Designing a minibinder for a Pseudomonas family 32 glycoside hydrolase

This site poses a problem of mixed chemistry. The target, a Pseudomonas protein of glycoside hydrolase family 32, offers strands whose backbones can form hydrogen bonds, with leucines and valines lying among glutamates and arginines. A binder has to cover the greasy side chains while giving the polar groups partners or access to water. All structures and binding outcomes here are computed predictions, not measurements.

Target sequence: ESPTPTTAHHWRGMLGLPRELEVRDERLCVHPARELTGLRNALLPGTPWWSEAGTRWVTEVQGDLLEIDVHLDLLDCLEGHLGVALRCSADGKEQTLLYYDASLKRLILDRDPSGSHVSGQRSVAIDSKQGQLELRVFLDRSSIEVFDKNGNFTLSSRLYPKTDSLGVKLIANGTGGRVCIANAWTLASGYR

Starting binder, 64 residues: GKFYLDLEALASLGEPRINIVVIARDKSGKERSWLITIDFDEDPSSTLVINALTKEEAKEALRS

Predicted starting complex, target first:
Amino acid sequence: ESPTPTTAHHWRGMLGLPRELEVRDERLCVHPARELTGLRNALLPGTPWWSEAGTRWVTEVQGDLLEIDVHLDLLDCLEGHLGVALRCSADGKEQTLLYYDASLKRLILDRDPSGSHVSGQRSVAIDSKQGQLELRVFLDRSSIEVFDKNGNFTLSSRLYPKTDSLGVKLIANGTGGRVCIANAWTLASGYR
Amino acid sequence: GKFYLDLEALASLGEPRINIVVIARDKSGKERSWLITIDFDEDPSSTLVINALTKEEAKEALRS
């Protein structure tokens, strides 16, 4: 009765972050492997950063190797987008978007503006009644990995931005709602 | 218990969608089931979503 997937397991963190699956409170949850907190190099000072209206650079949070805690307050968020832009170029032409679309009630990872070699969107449905959405987001130079802190889903993609696209923005361009980066850490770049 | 998934390795299998049925039984014999649905595209990118299954849905999922 131990659950075993019907496909091969690979217990490795070589090219993507390993995921732990755990049954908690009669729910199966997915989380980043617990040892990944050991990758945190430095907590970036000045937390939290937030917006309720408009798009705002977060100059204190920049990089291509980061873990970011993103909190979305979805109450009264009826239209528009609430989220973050990552790997943003200084001239504004390149960015990777991660946002809740209130009209669709979906969390969207949009890679169309991410530069060369990737395009399109990945998305998951969000129960609009939950009121809040908390995400752990990992950037590793050529990837983004997004984990729901409640353990219900992940979104992941390879990215190929320019090496100097290091910026982060908060996005709140609808009615209602609030986006917050509650914490951000630089990550250790390697294993040796 | 806990176990790990390596999505990059699963993506290398070439399937656009992988479904994994997870079954757990507690000490009293109560059985619960979930479906992990993992969707990939070519970039690569993925979603992983976990849904609880009813007893009837679990039977259907196990019949493949």
């Amino acid at each position: 009765e131990s659950p075993t997937p019907t496909t091969a397991h690979h217990w490795r963190g070589m090219l993507g972050l390993p995921r732990e699956l755990e049954v908690r409170d009669e729910r199966l949850c997915v989380h980043p492997a617990r040892e990944l907190t050991g990758l945190r190099n430095a907590l970036l000072p000045g937390t939290p950063w937030w917006s309720e209206a408009g798009t705002r650079w977060v100059t204190e949070v920049q990089g291509d190797l980061l873990e970011i805690d993103v909190h979305l307050d979805l109450l009264d968020c009826l239209e528009g987008h609430l989220g973050v832009a990552l790997r943003c170029s200084a001239d504004g032409k390149e960015q990777t978007l991660l946002y809740y679309d209130a009209s669709l009630k979906r969390l969207i990872l949009d890679r169309d503006p991410s530069g060369s070699h990737v395009s399109g969107q990945r998305s998951v449905a969000i129960d609009s009644k939950q009121g809040q959405l908390e995400l752990r987001v990992f950037l590793d130079r050529s990837s983004i990995e997004v984990f729901d802190k409640n353990g219900n889903f992940t979104l992941s993609s390879r990215l190929y931005p320019k090496t100097d696209s290091l910026g982060v923005k908060l996005i709140a361009n609808g009615t209602g709602g609030r986006v917050c980066i509650a914490n951000a850490w630089t990550l250790a770049s390697g294993y040796r | 218990g806990k176990f790990y998934l390596d999505l990059e390795a699963l993506a290398s299998l070439g399937e656009p969608r992988i479904n994994i049925v997870v079954i757990a039984r507690d000490k009293s014999g109560k059985e619960r089931s979930w479906l992990i649905t993992i969707d990939f595209d070519e970039d690569p990118s993925s979603t992983l979503v976990i849904n609880a299954l009813t007893k009837e849905e679990a039977k259907e999922a196990l019949r493949s």

The binder's first strand pairs with target R19 and L21, and its fourth runs along target N152 to R158. Every change is to the binder, and each mutant is compared with the parent sequence, meaning the best design so far.

What's the likely effect of E8M+L48H?

Prediction: A large loss in binding, with no reliable docked structure. Binder E8, in the first helix, only grazes target L15, whereas binder L48, in the fourth strand, rests against target V30 and pairs its backbone with T154. Polar histidine plausibly suits that greasy spot poorly, though the two changes cannot be separated.

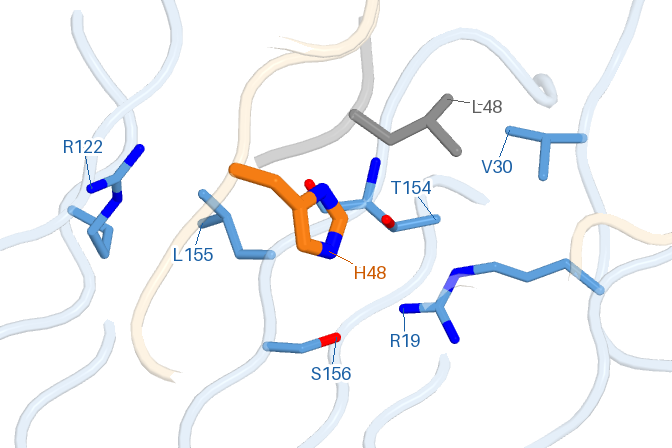
Binder L48H near target V30 and T154, with the old side chain gray, the new one orange and target residues blue. Only one of the repeated predictions is pictured each time, with dashes for its possible hydrogen bonds; the text follows the consensus of the predictions, so the two can differ.

Before K2R goes on the order sheet, does it hurt binding?

Prediction: No, it is essentially neutral. Binder K2, in the first strand, forms salt bridges with target E20 and E22 while lying near the like-charged R34. Arginine touches the same residues and keeps the bridge to E20, so either positive side chain seems adequate. The parent sequence stays.

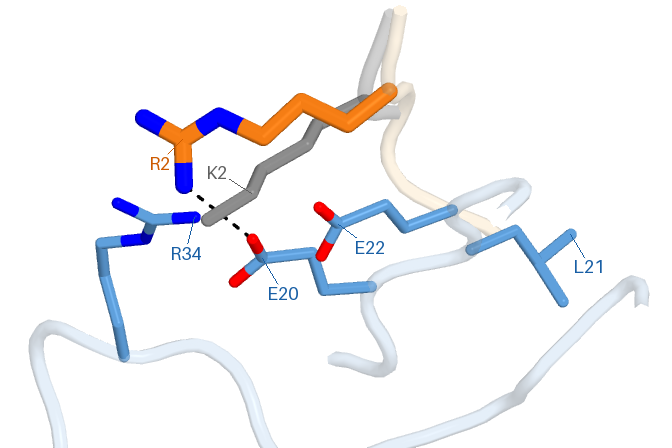
Binder K2R beside target E20, E22 and R34.

Is V21L+V49I expected to keep, gain or lose binding?

Prediction: Likely to lose binding. Binder position 21, in the second strand, has no lasting target contact with either side chain. In the fourth strand, V49 only brushes the target, while I49 packs and pairs its backbone with target T154. However, the binder shifts, and its F3 loses backbone pairing with target L21. The added bulk may gain one contact at the expense of others.

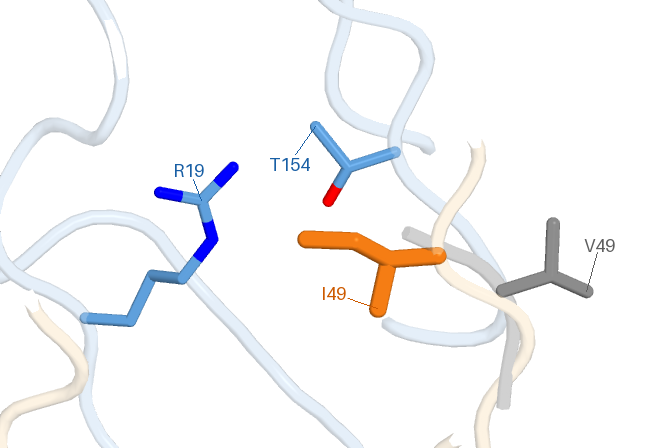
Binder V49I with target R19 and T154.

What's the likely effect of G1M+D26Y?

Prediction: A gain in binding. Binder G1 has no side chain and scarcely reaches the target, but methionine lies against target V23. In the second strand, D26 has no stable contact, whereas tyrosine packs against target E26, and binder K30 gains a salt bridge to that glutamate. Extra nonpolar contact and less negative charge near an acid could both help, though neither change is tested alone. This mutant becomes the parent sequence.

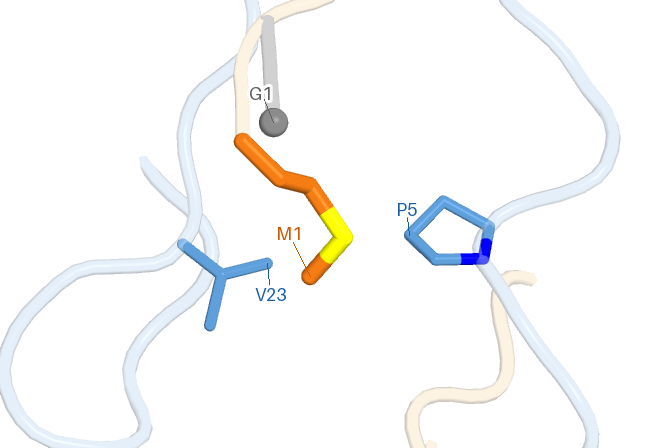
Binder G1M with target P5 and V23.

Before K2R+V22A is ordered, does it hurt binding?

Prediction: Yes, binding suffers badly, and the model finds no convincing complex. In the parent sequence, binder K2 bridges to target E20, and binder V22, in the second strand, contacts target L28. Since K2R was harmless earlier, suspicion falls on alanine, which may be too short to cover that leucine or support the fold.

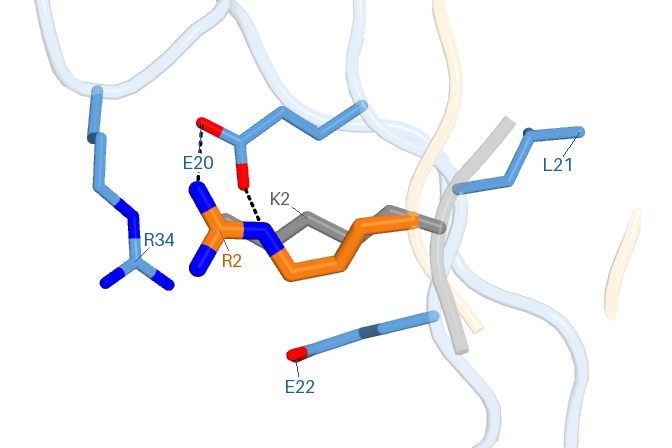
Binder K2R with target E20, L21, E22 and R34.

Should F3L+V21A keep, gain or lose binding?

Prediction: Likely to lose a great deal, leaving no dependable binding mode. Binder F3, in the first strand, touches target P5 and pairs its backbone with target L21. Binder V21 has no regular target contact, but shrinking it could loosen the binder's own core. This pair alone cannot show which change matters.

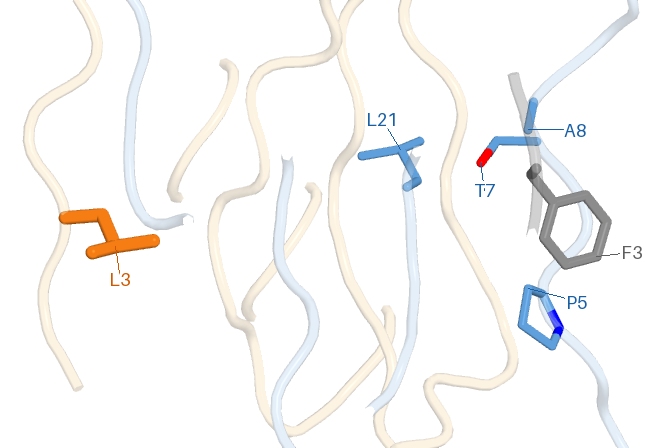
Binder F3L near target P5, T7, A8 and L21.

What's the likely effect of K2R alone in the current parent sequence?

Prediction: No real change. The salt bridge from binder position 2 moves from target E20 to E22, and the arginine lies near positive target R24 as well as R34. Binder Y4 loses its hydrogen bond to target E20, while binder T47 gains contact with target V124. These trades appear to cancel, so lysine stays. The result also points to V22A as the cause of the loss with K2R+V22A.

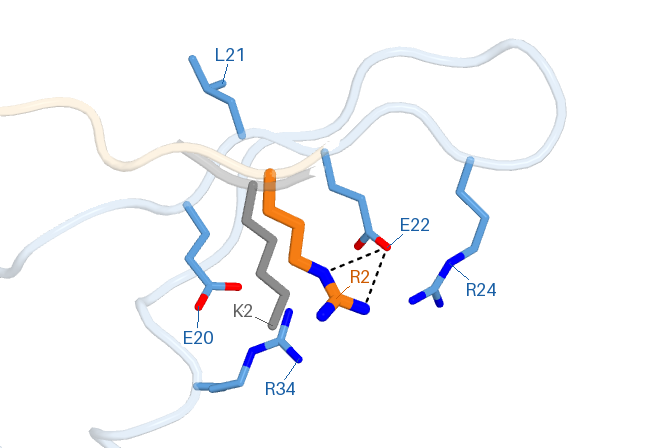
Binder K2R among target E20, E22, R24 and R34.

Before K30Y joins the order, does it hurt binding?

Prediction: Yes, severely, and the binder can no longer be placed with confidence. Binder K30, in the third strand, lies against target E26 and forms a salt bridge with it. Tyrosine removes the complementary charge and adds a bulky ring. The starting design docks without this bridge, so its loss may be only part of the explanation.

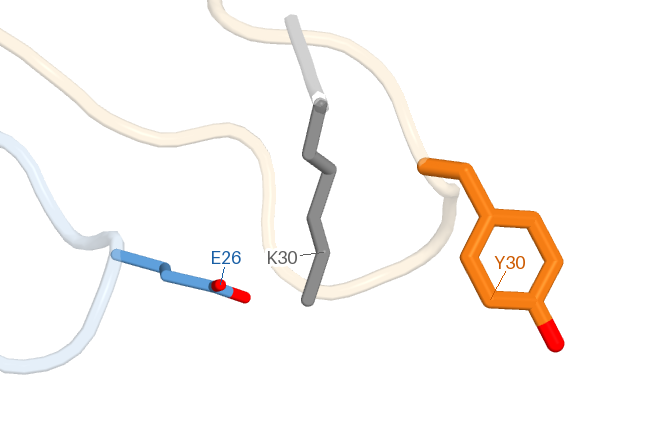
Binder K30Y beside target E26.

Is D6N+L48F expected to keep, gain or lose binding?

Prediction: Likely to lose binding heavily, with no credible docking. Binder D6 sits in a loop without a persistent target contact, while binder L48 fits against target V30 and pairs with T154. Phenylalanine is hydrophobic too, but its rigid ring may crowd the paired strands. A contribution from D6N cannot be excluded.

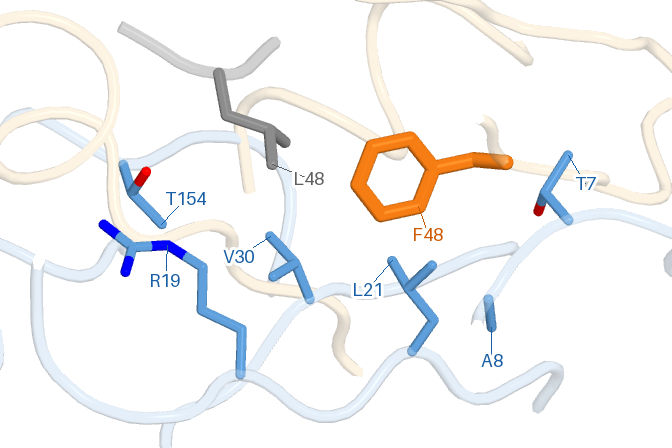
Binder L48F near target L21, V30 and T154.

What's the likely effect of D41N+D43Q?

Prediction: A large loss in binding, and the complex becomes uncertain. Binder D41, in the third strand, forms salt bridges with target R111 and R122, and binder D43, in the following loop, bridges to R111. Amides can hydrogen-bond but carry no charge, so removing both acids probably leaves these arginines poorly compensated. Whether each acid is needed remains open.

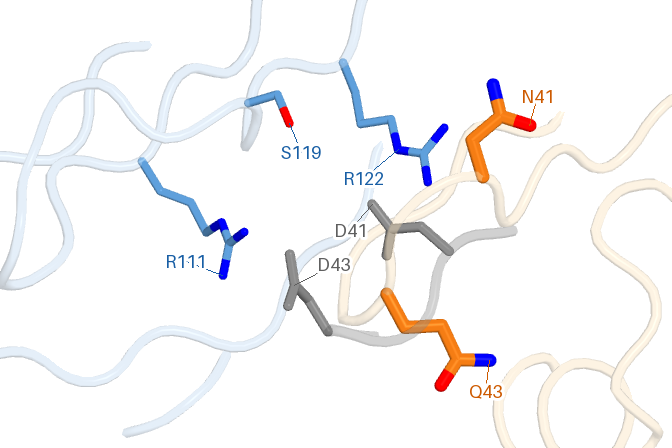
Binder D41N+D43Q with target R111, S119 and R122.

Before L48D is ordered, does it hurt binding?

Prediction: Yes, greatly. The binder adopts a different pose, and its D48 keeps neither leucine's contact with target V30 nor the backbone pairing with T154. Burying a carboxylate against valine is costly. Together with the histidine and phenylalanine mutants, this single change suggests that the position needs a nonpolar side chain of about leucine's size.

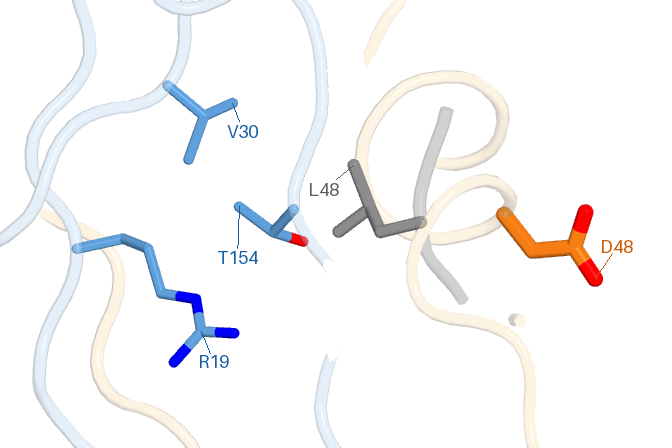
Binder L48D with target R19, V30 and T154.

Should P44G keep, gain or lose binding?

Prediction: Likely to gain binding. Binder P44, at the start of the fourth strand, packs and pairs its backbone with target R158, while glycine holds no steady contact. Elsewhere, binder F3 gains contact with target L28 and binder K2 with target E20, and the backbone hydrogen bond to target R122 passes from binder F40 to D39. The local contacts do not explain the gain, but a more flexible backbone may let the binder settle better. P44G joins the parent sequence.

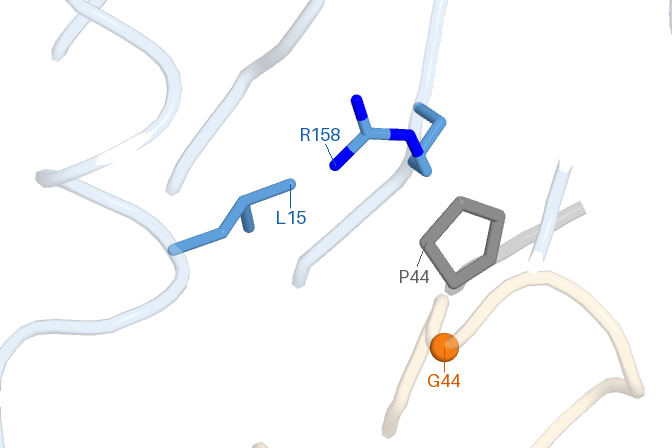
Binder P44G with target L15 and R158.

What's the likely effect of L5D?

Prediction: A large loss in binding. Binder L5, in the first strand, covers target L21 and pairs its backbone with target R19. Aspartate does neither, the binder shifts, and its M1 loses hold of target V23. A charge on this greasy face probably unseats the strand, even with an arginine nearby.

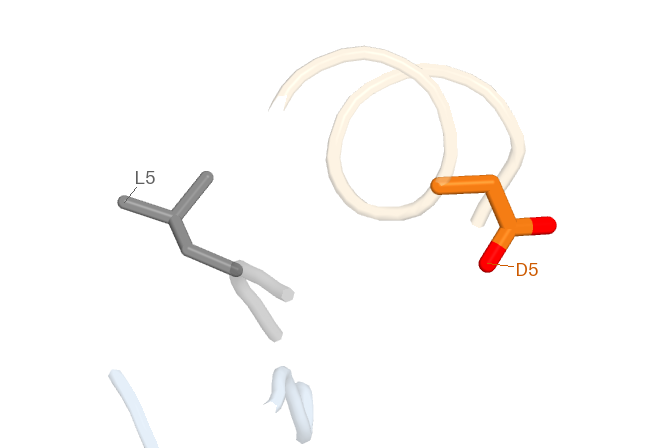
Close-up of the binder change L5D.

Before D41L goes on the order sheet, does it hurt binding?

Prediction: No, it is essentially neutral. Binder position 41 trades its salt bridges with target R111 and R122 for packing against G120 and R122, and binder D43 gains a hydrogen bond to target Y160. The new contacts may offset the lost charge. D41 is retained but appears replaceable, so the loss with D41N+D43Q may reflect D43 or the removal of both acids.

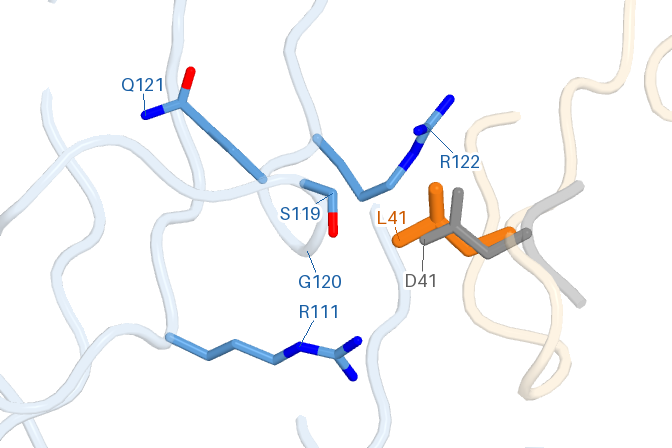
Binder D41L near target R111, G120 and R122.

Is F3L alone expected to keep, gain or lose binding?

Prediction: Likely to keep it. Like phenylalanine, leucine at binder position 3 packs and pairs its backbone with target L21, although it no longer reaches L28 and binder M1 loses contact with target V23. An aromatic ring thus seems optional, and F3 stays. V21A becomes the likelier cause of the loss with F3L+V21A, though that mutant had a different parent sequence.

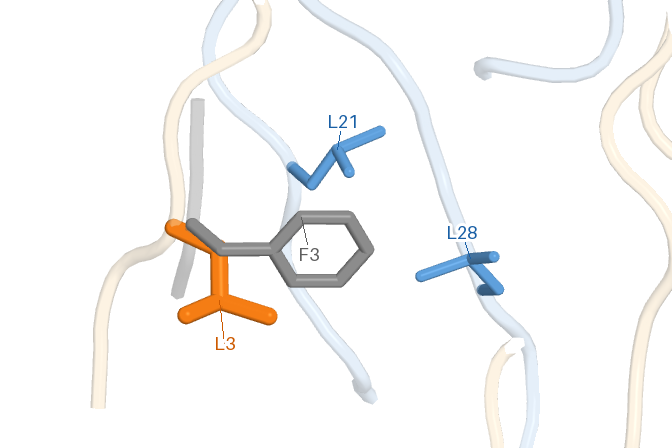
Binder F3L with target L21 and L28.

What's the likely effect of L7D+D41Y?

Prediction: A loss in binding. In the first helix, binder L7 packs against target R19, whereas aspartate forms a salt bridge with it and touches target L15. Binder Y41 rests on target R122 but gives up the aspartate's salt bridges. The binder shifts, losing the contacts of its M1 with target V23 and its F3 with target L28. Since position 41 tolerates leucine, L7D or tyrosine's greater bulk may be responsible.

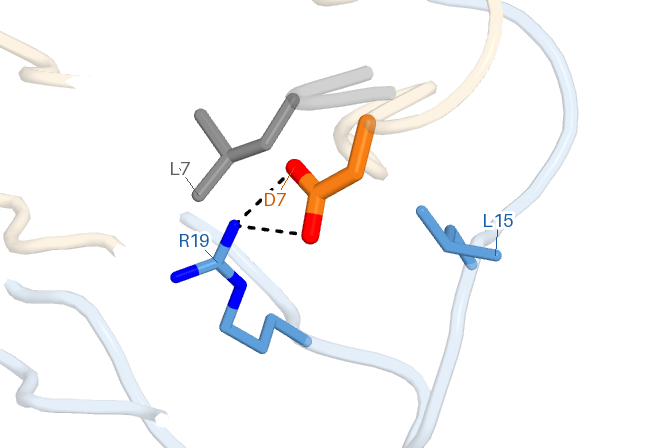
Binder L7D with target L15 and R19.

The best design overall is G1M+D26Y+P44G. It is predicted to bind far better than the starting design, with a confidently modelled interface.

Final binder sequence: MKFYLDLEALASLGEPRINIVVIARYKSGKERSWLITIDFDEDGSSTLVINALTKEEAKEALRS

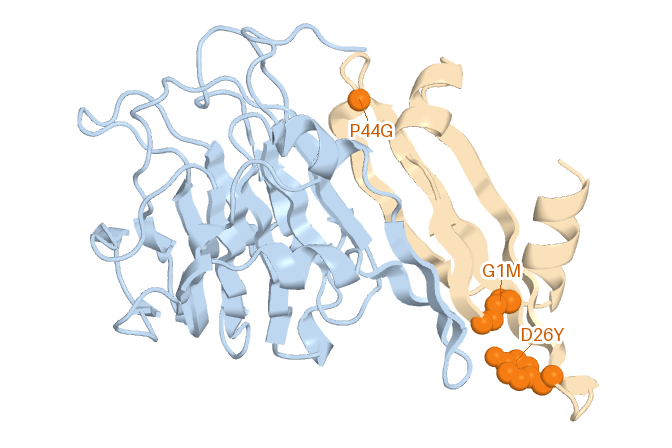
The final complex, with the target pale blue, the binder pale orange and side chains that differ from the start as orange spheres.

The predictions favor a binder that pairs its backbone along two target strands: binder M1, F3 and L5 with target V23, L21 and R19, and binder S46, L48 and I50 with target S156, T154 and N152. They favor nonpolar cover for target L21, V23, L28 and V30, supplied by binder M1, F3, L5, V22, W34, I36, L48 and I50, although W34, I36 and I50 are untested. Leucine is the preferred choice at binder positions 5 and 48, while position 3 accepts phenylalanine or leucine.

Around that patch, the predictions favor lysine or arginine at binder position 2 near target E20 and E22, lysine at position 30 for target E26, and some negative charge facing target R111 and R122. Glycine is preferred to proline at binder position 44, and tyrosine at 26 is supported only together with M1. They argue against aspartate at binder positions 5 or 48, tyrosine at 30 and neutralizing D41 and D43 together, and, less certainly, against rings at 48, shrinking V22 or resizing V21.